User: The target is an MmcQ/YjbR family DNA-binding protein from Actinomycetes.

Target sequence: MTAPGIAAYCLGLNGTSEDTPFPRSPGLTVFKVGGRIFAFCALGELPLKISLKCDPDDALRLREAHPAVVPGWHLNKRHWNTVTVGELPARMVRELIEDSYDLVVAGLPKAERLRLDRA

Starting nanobody sequence: EVQLVESGGGVVQPGGSLRLSCAASGFTFSSFRMYWYRQAAGIERELIASISKSGYTDYVDSVKGRFTISRDNSENTMYLQMNSLRAEDTGLYYCARRNYLVPSRGLDGFYWGQGTLVTVSS

Model: Every structure and binding outcome discussed here is a computational prediction, not a measurement.

User: What does L101G, in the binder's CDR3, do?

Model: It is expected to reduce affinity. The leucine rests against target L114 and D117, and its backbone hydrogen-bonds to target R113. Glycine only grazes these residues, suggesting that this helical patch needs a side chain to cover it.

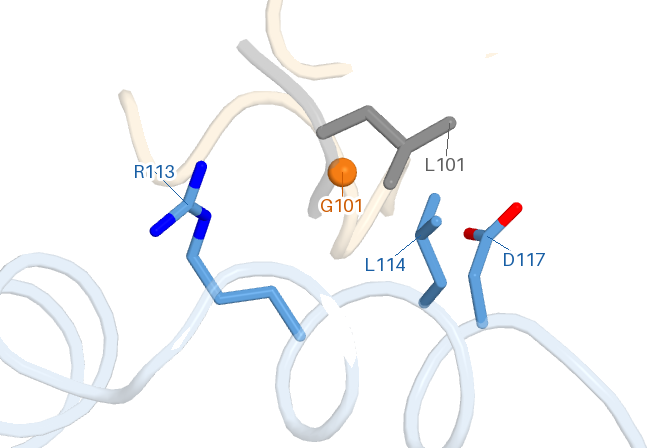
L101G is shown with the old side chain in gray, the new residue in orange, and target R113, L114 and D117 in blue. Only one of the repeated predictions is pictured each time, with dashes for its possible hydrogen bonds; some don't hold up in repeat predictions, and the text doesn't count them.

User: And L101Q at the same position?

Model: Predicted affinity is about unchanged, so the starting design remains the current lead. Glutamine loses the backbone bond to target R113, but still lies against target L114 and D117 and hydrogen-bonds to the latter. A polar side chain of similar size can apparently stand in for leucine.

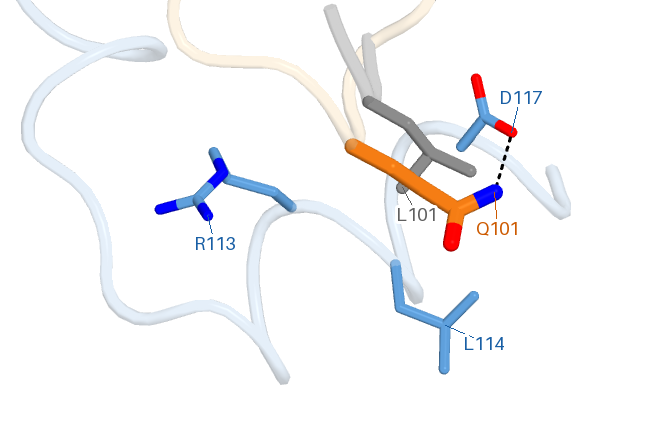
L101Q is shown beside target R113, L114 and D117.

User: What about Y100L, next door?

Model: This substitution is expected to enhance affinity, and the mutant becomes the current lead. Leucine gives up tyrosine's contact with target Y101 but keeps target N14, L116 and D117, including the backbone hydrogen bond to D117. Binder R98 also gains a salt bridge to target E98, and binder P103 meets target D102. The smaller side chain may let CDR3 settle more closely.

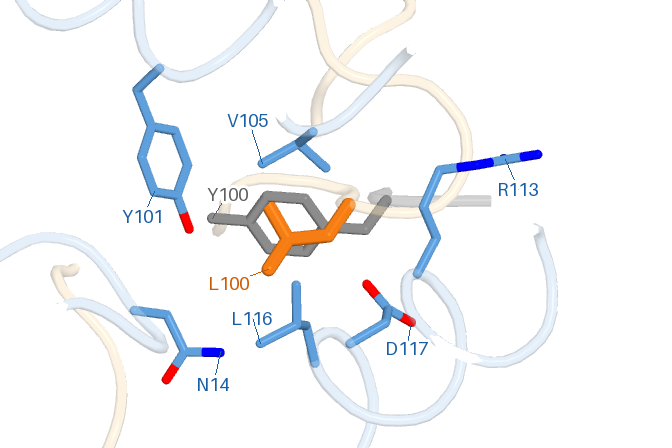
Y100L is shown among target N14, Y101, L116 and D117.

User: How does R97L, also in CDR3, fare?

Model: It is expected to reduce affinity sharply. The arginine forms a salt bridge with target D117 and hydrogen-bonds to its backbone. Leucine's side chain can do neither, and the mutant cannot be placed reliably on the target. Those bonds seem to outweigh any repulsion from nearby target R118.

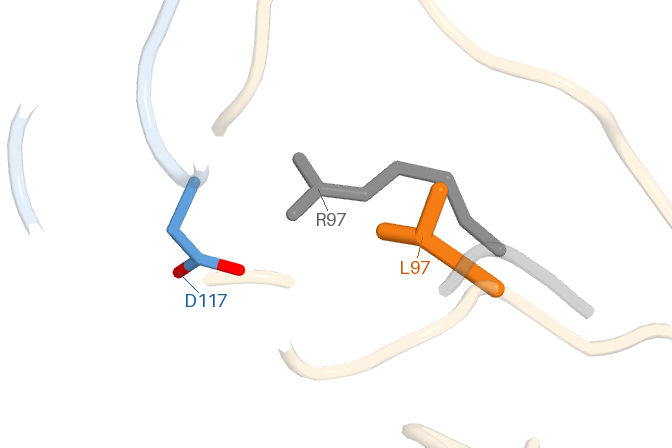
R97L is shown with target D117.

User: What happens with L100K?

Model: A large reduction in affinity is expected. Leucine sits against target N14, L116 and D117, whereas lysine leaves the binding mode uncertain. Despite the acidic neighbor, this partly hydrophobic site probably accommodates a charge poorly.

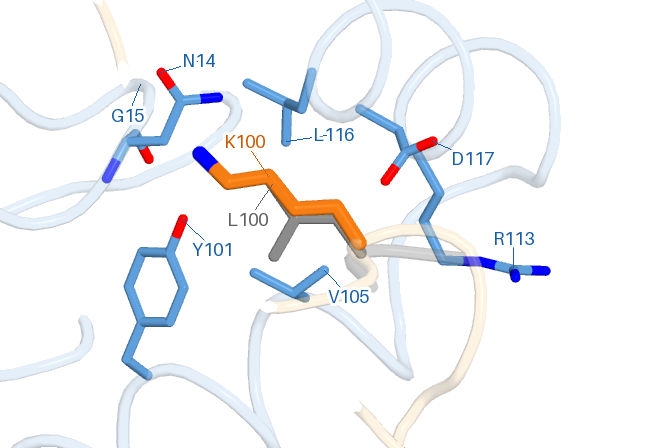
L100K is overlaid on the earlier design's pose, near target N14, Y101, L116 and D117.

User: And L100G?

Model: This too is expected to reduce affinity greatly. The backbone bond to target D117 survives, but the side-chain packing disappears. Binder L101 also loses its backbone bond to target R113, and binder P103 leaves target V105. The leucine at binder position 100 appears to brace the surrounding loop.

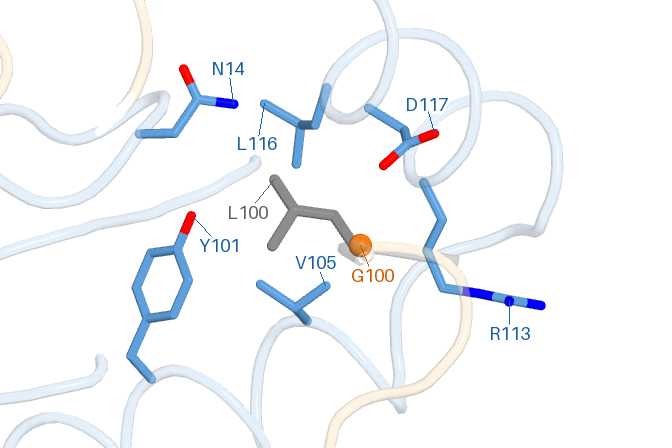
L100G is shown among target N14, V105, R113, L116 and D117.

User: What does L101I do?

Model: Affinity is expected to stay about level, and the current lead keeps its leucine. Isoleucine no longer leans on target R113, but retains the backbone bond to it and the contacts with target L114 and D117. As with glutamine, a medium-sized replacement seems sufficient.

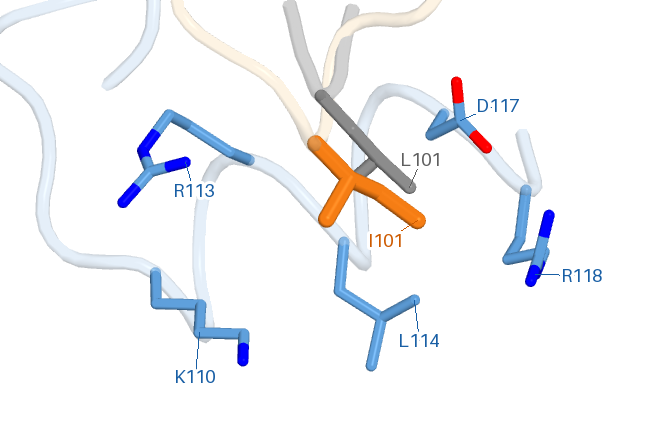
L101I is shown beside target R113, L114 and D117.

User: What about R97H+N99Y in CDR3?

Model: The pair is expected to reduce affinity severely. In the current lead, binder R97 grips target D117 while binder N99 only brushes it; the mutant has no dependable predicted arrangement. Histidine is shorter than arginine and mostly uncharged, so a lost salt bridge would fit the R97L result, but the tyrosine may also contribute.

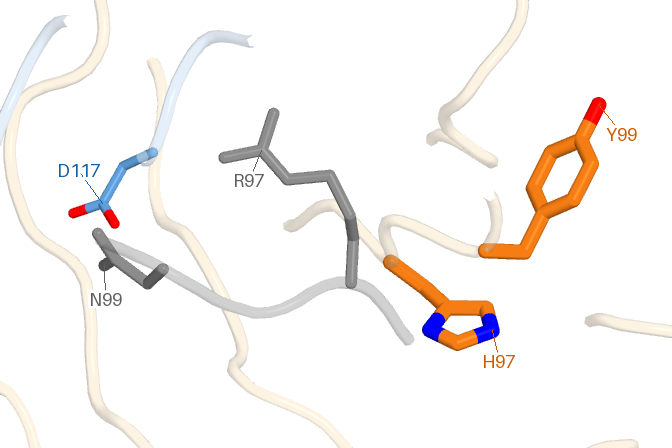
R97H+N99Y is shown with target D117.

User: How does R33M, in CDR1, turn out?

Model: It is expected to enhance affinity, and it joins Y100L in the current lead. Arginine touches target Y9 and hydrogen-bonds to its backbone. Methionine trades that bond for broader packing across target Y9, G12 and L13. Binder S52, Y56 and L100 also gain contacts with target G12, A8 and Y101, respectively. A flexible, uncharged side chain plausibly suits this largely nonpolar patch better.

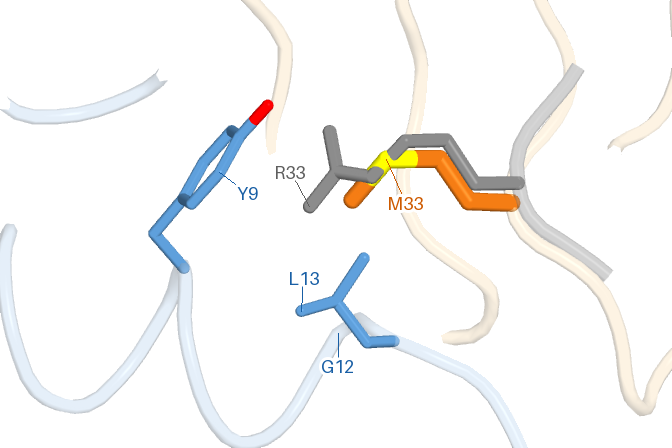
R33M is shown against target Y9, G12 and L13.

User: What comes of G109R in CDR3?

Model: Little change in affinity is predicted, so it is not carried forward. Glycine has no consistent target contact, while arginine forms salt bridges with target D99 and D102. However, binder R105 loses its bridge to target E95, and binder P103 leaves target D102. The gains and losses may cancel.

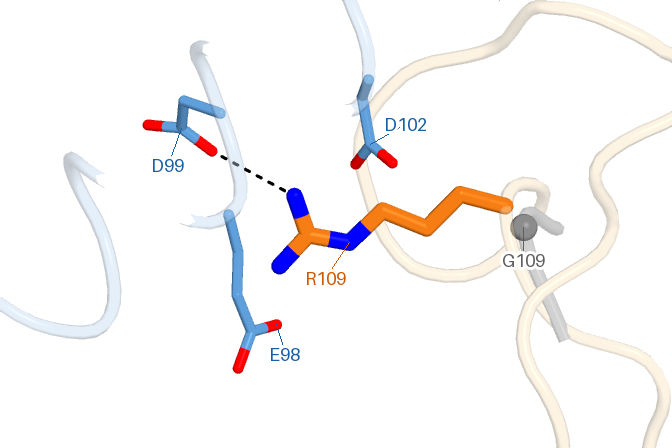
G109R is shown near target E98, D99 and D102.

User: And R105W, in the same loop?

Model: That is expected to reduce affinity substantially. Arginine forms salt bridges with target E95 and D99. Tryptophan still contacts this helix and hydrogen-bonds to target D99, but cannot pair with its charges. Binder M33 and L100 also lose some packing. On this acidic surface, bulk seems a poor replacement for positive charge.

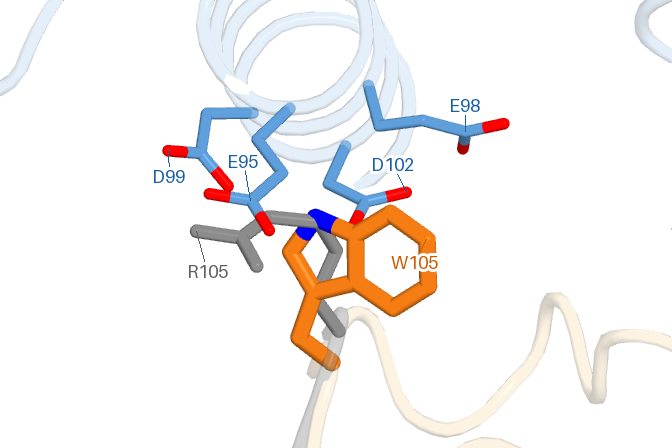
R105W is shown with target E95, E98, D99 and D102.

User: What does Y59F do in CDR2?

Model: It leaves expected affinity much the same, and the current lead stands. The tyrosine's backbone hydrogen-bonds to target R91, whereas phenylalanine makes no lasting contact. That bond apparently contributes little.

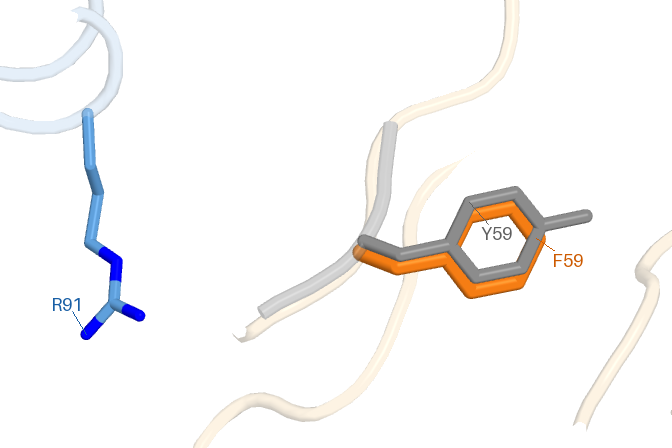
Y59F is shown beside target R91.

User: How about F32Q in CDR1?

Model: No appreciable shift in affinity is expected, so phenylalanine stays. Its ring lies against target N14, D117 and A119. Glutamine keeps the N14 contact and hydrogen-bonds to the backbone of target L116, while binder T28 and S31 find new bonds at the target's C-terminal end. This edge seems to accept either chemistry.

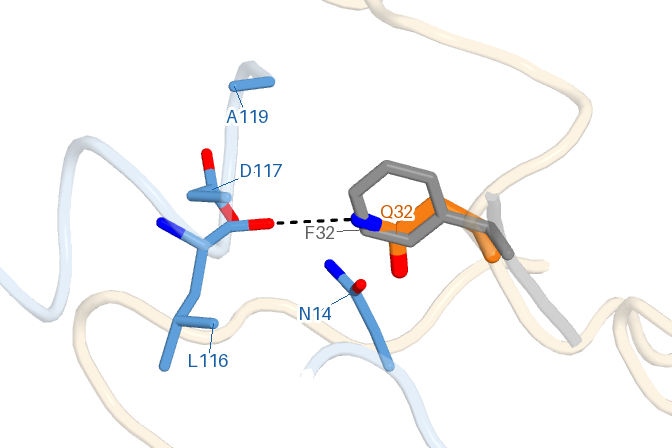
F32Q is shown among target N14, L116, D117 and A119.

User: Back in CDR3, what happens with L101F?

Model: It is expected to reduce affinity. Phenylalanine retains target R113 and L114 and reaches target K110, but loses leucine's contact with target D117. The tolerated glutamine and isoleucine both keep that contact, so the larger ring may sit in a less useful place.

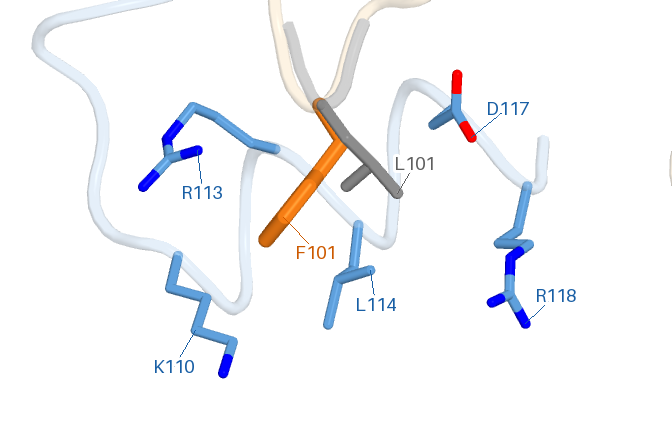
L101F is shown beside target K110, R113, L114 and D117.

User: What does L101G do when made in the current lead?

Model: Here it is expected to reduce affinity drastically. Without leucine against target R113, L114 and D117, no trustworthy bound arrangement emerges. The penalty is larger than in the starting design, suggesting that a substitution's cost depends on the rest of the binder.

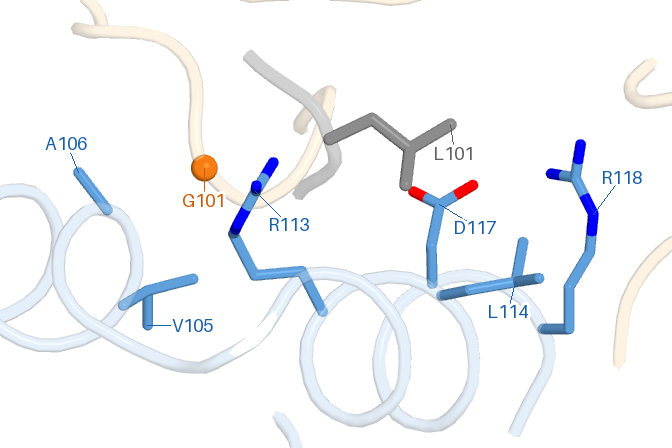
L101G is overlaid on the earlier design's pose, near target R113, L114 and D117.

User: What about D58E+L100I, in CDR2 and CDR3?

Model: Together they are expected to reduce affinity greatly. Glutamate keeps the aspartate's salt bridge to target R94 but no longer nestles against it. Isoleucine keeps most of leucine's contacts but loses target Y101, and binder M33, S52 and V60 lose packing too. Altered length and branching may loosen the fit, though neither substitution can be blamed alone.

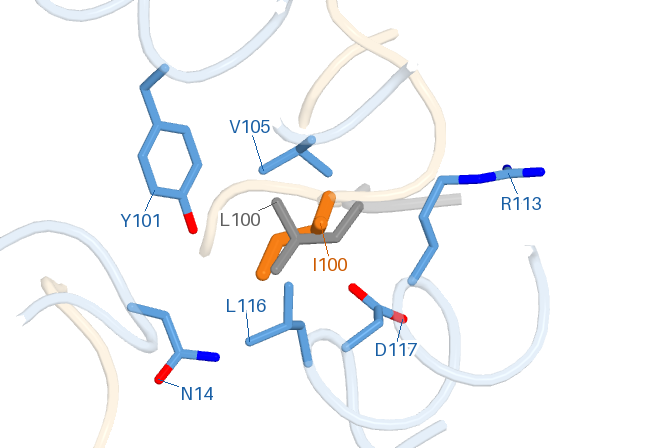
The L100I substitution is shown among target N14, Y101, L116 and D117.

User: And Y56E+G109K, in those same loops?

Model: This mutant is expected to enhance affinity and becomes the current lead. The tyrosine rests on target A8, which glutamate only skims, while lysine adds a salt bridge to target D102 where glycine offers none. Binder Y35 gains a hydrogen bond to target E98, and binder K53 gains one to the backbone of target L11, although some packing elsewhere is lost. The new charge pair may help, but G109R reaches the same residue without benefit, so the credit belongs to the combination.

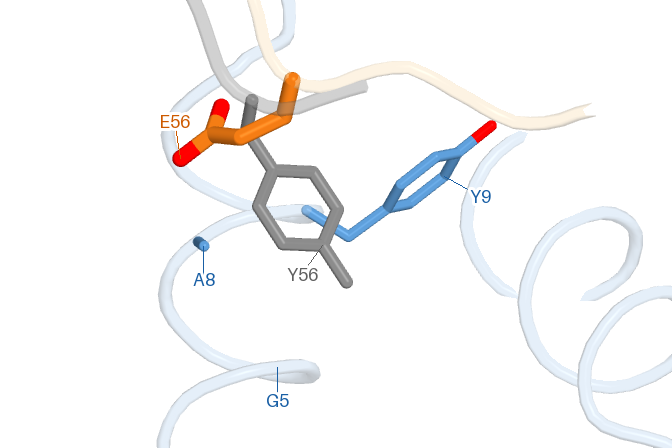
The Y56E substitution is shown near target G5, A8 and Y9.

User: How does R98Y in CDR3 fare?

Model: It is expected to reduce affinity steeply, so arginine stays. That arginine lies along target Y101 and forms salt bridges with target E98 and D102. Tyrosine reaches the same residues but replaces the bridges with neutral hydrogen bonds, which suggests that the charge itself matters.

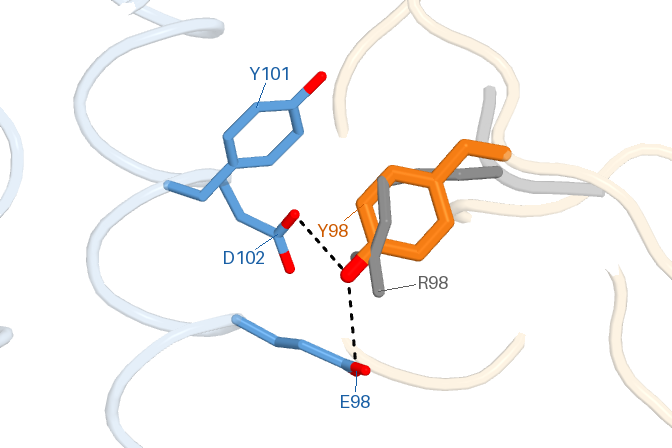
R98Y is shown with target E98, Y101 and D102.

User: Which design is best overall?

Model: The one carrying R33M+Y56E+Y100L+G109K, which is expected to enhance affinity greatly over the starting nanobody.

Its sequence is: EVQLVESGGGVVQPGGSLRLSCAASGFTFSSFMMYWYRQAAGIERELIASISKSGETDYVDSVKGRFTISRDNSENTMYLQMNSLRAEDTGLYYCARRNLLVPSRGLDKFYWGQGTLVTVSS

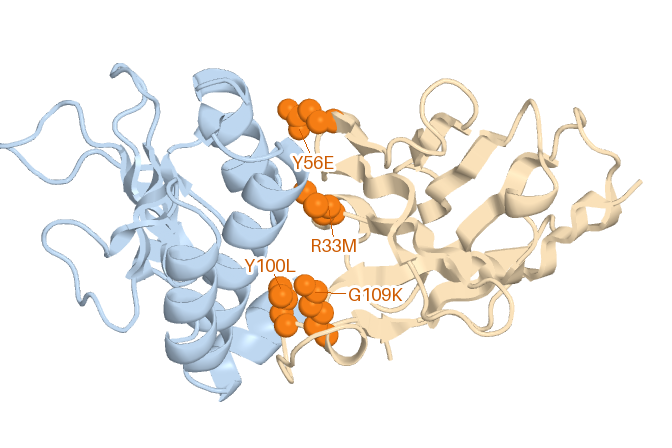
The whole final complex is shown with the target in pale blue, the binder in pale orange, and the side chains that differ from the start as orange spheres.

User: What does this target want from a binder?

Model: The predictions favor a CDR3 that surrounds target D117. Binder R97 supplies the salt bridge, Y111 a hydrogen bond, and L100 and L101 backbone bonds and packing. Leucine is the best residue tried at binder position 100, while 101 accepts medium-sized leucine, isoleucine or glutamine.

They also favor positive charge facing the target's acidic surface, with binder R98 pairing with target E98 and D102. Binder K109 joins it at target D102, though its benefit is seen only together with Y56E. Arginine is preferred to tryptophan at binder position 105, but its partners are less certain, shifting to target D55 and D58 in the final model.

Outside CDR3, the favored design places nonpolar M33 against target Y9 and L13, with binder Y35 bonding to target E98 and binder D58 to target R94. Binder positions 32 and 59 tolerate the substitutions tried.

The predictions argue against replacing the binder's arginines at 97, 98 or 105 with uncharged residues, putting glycine at 100 or 101, placing lysine at 100 or phenylalanine at 101, and making the seemingly conservative pair D58E+L100I.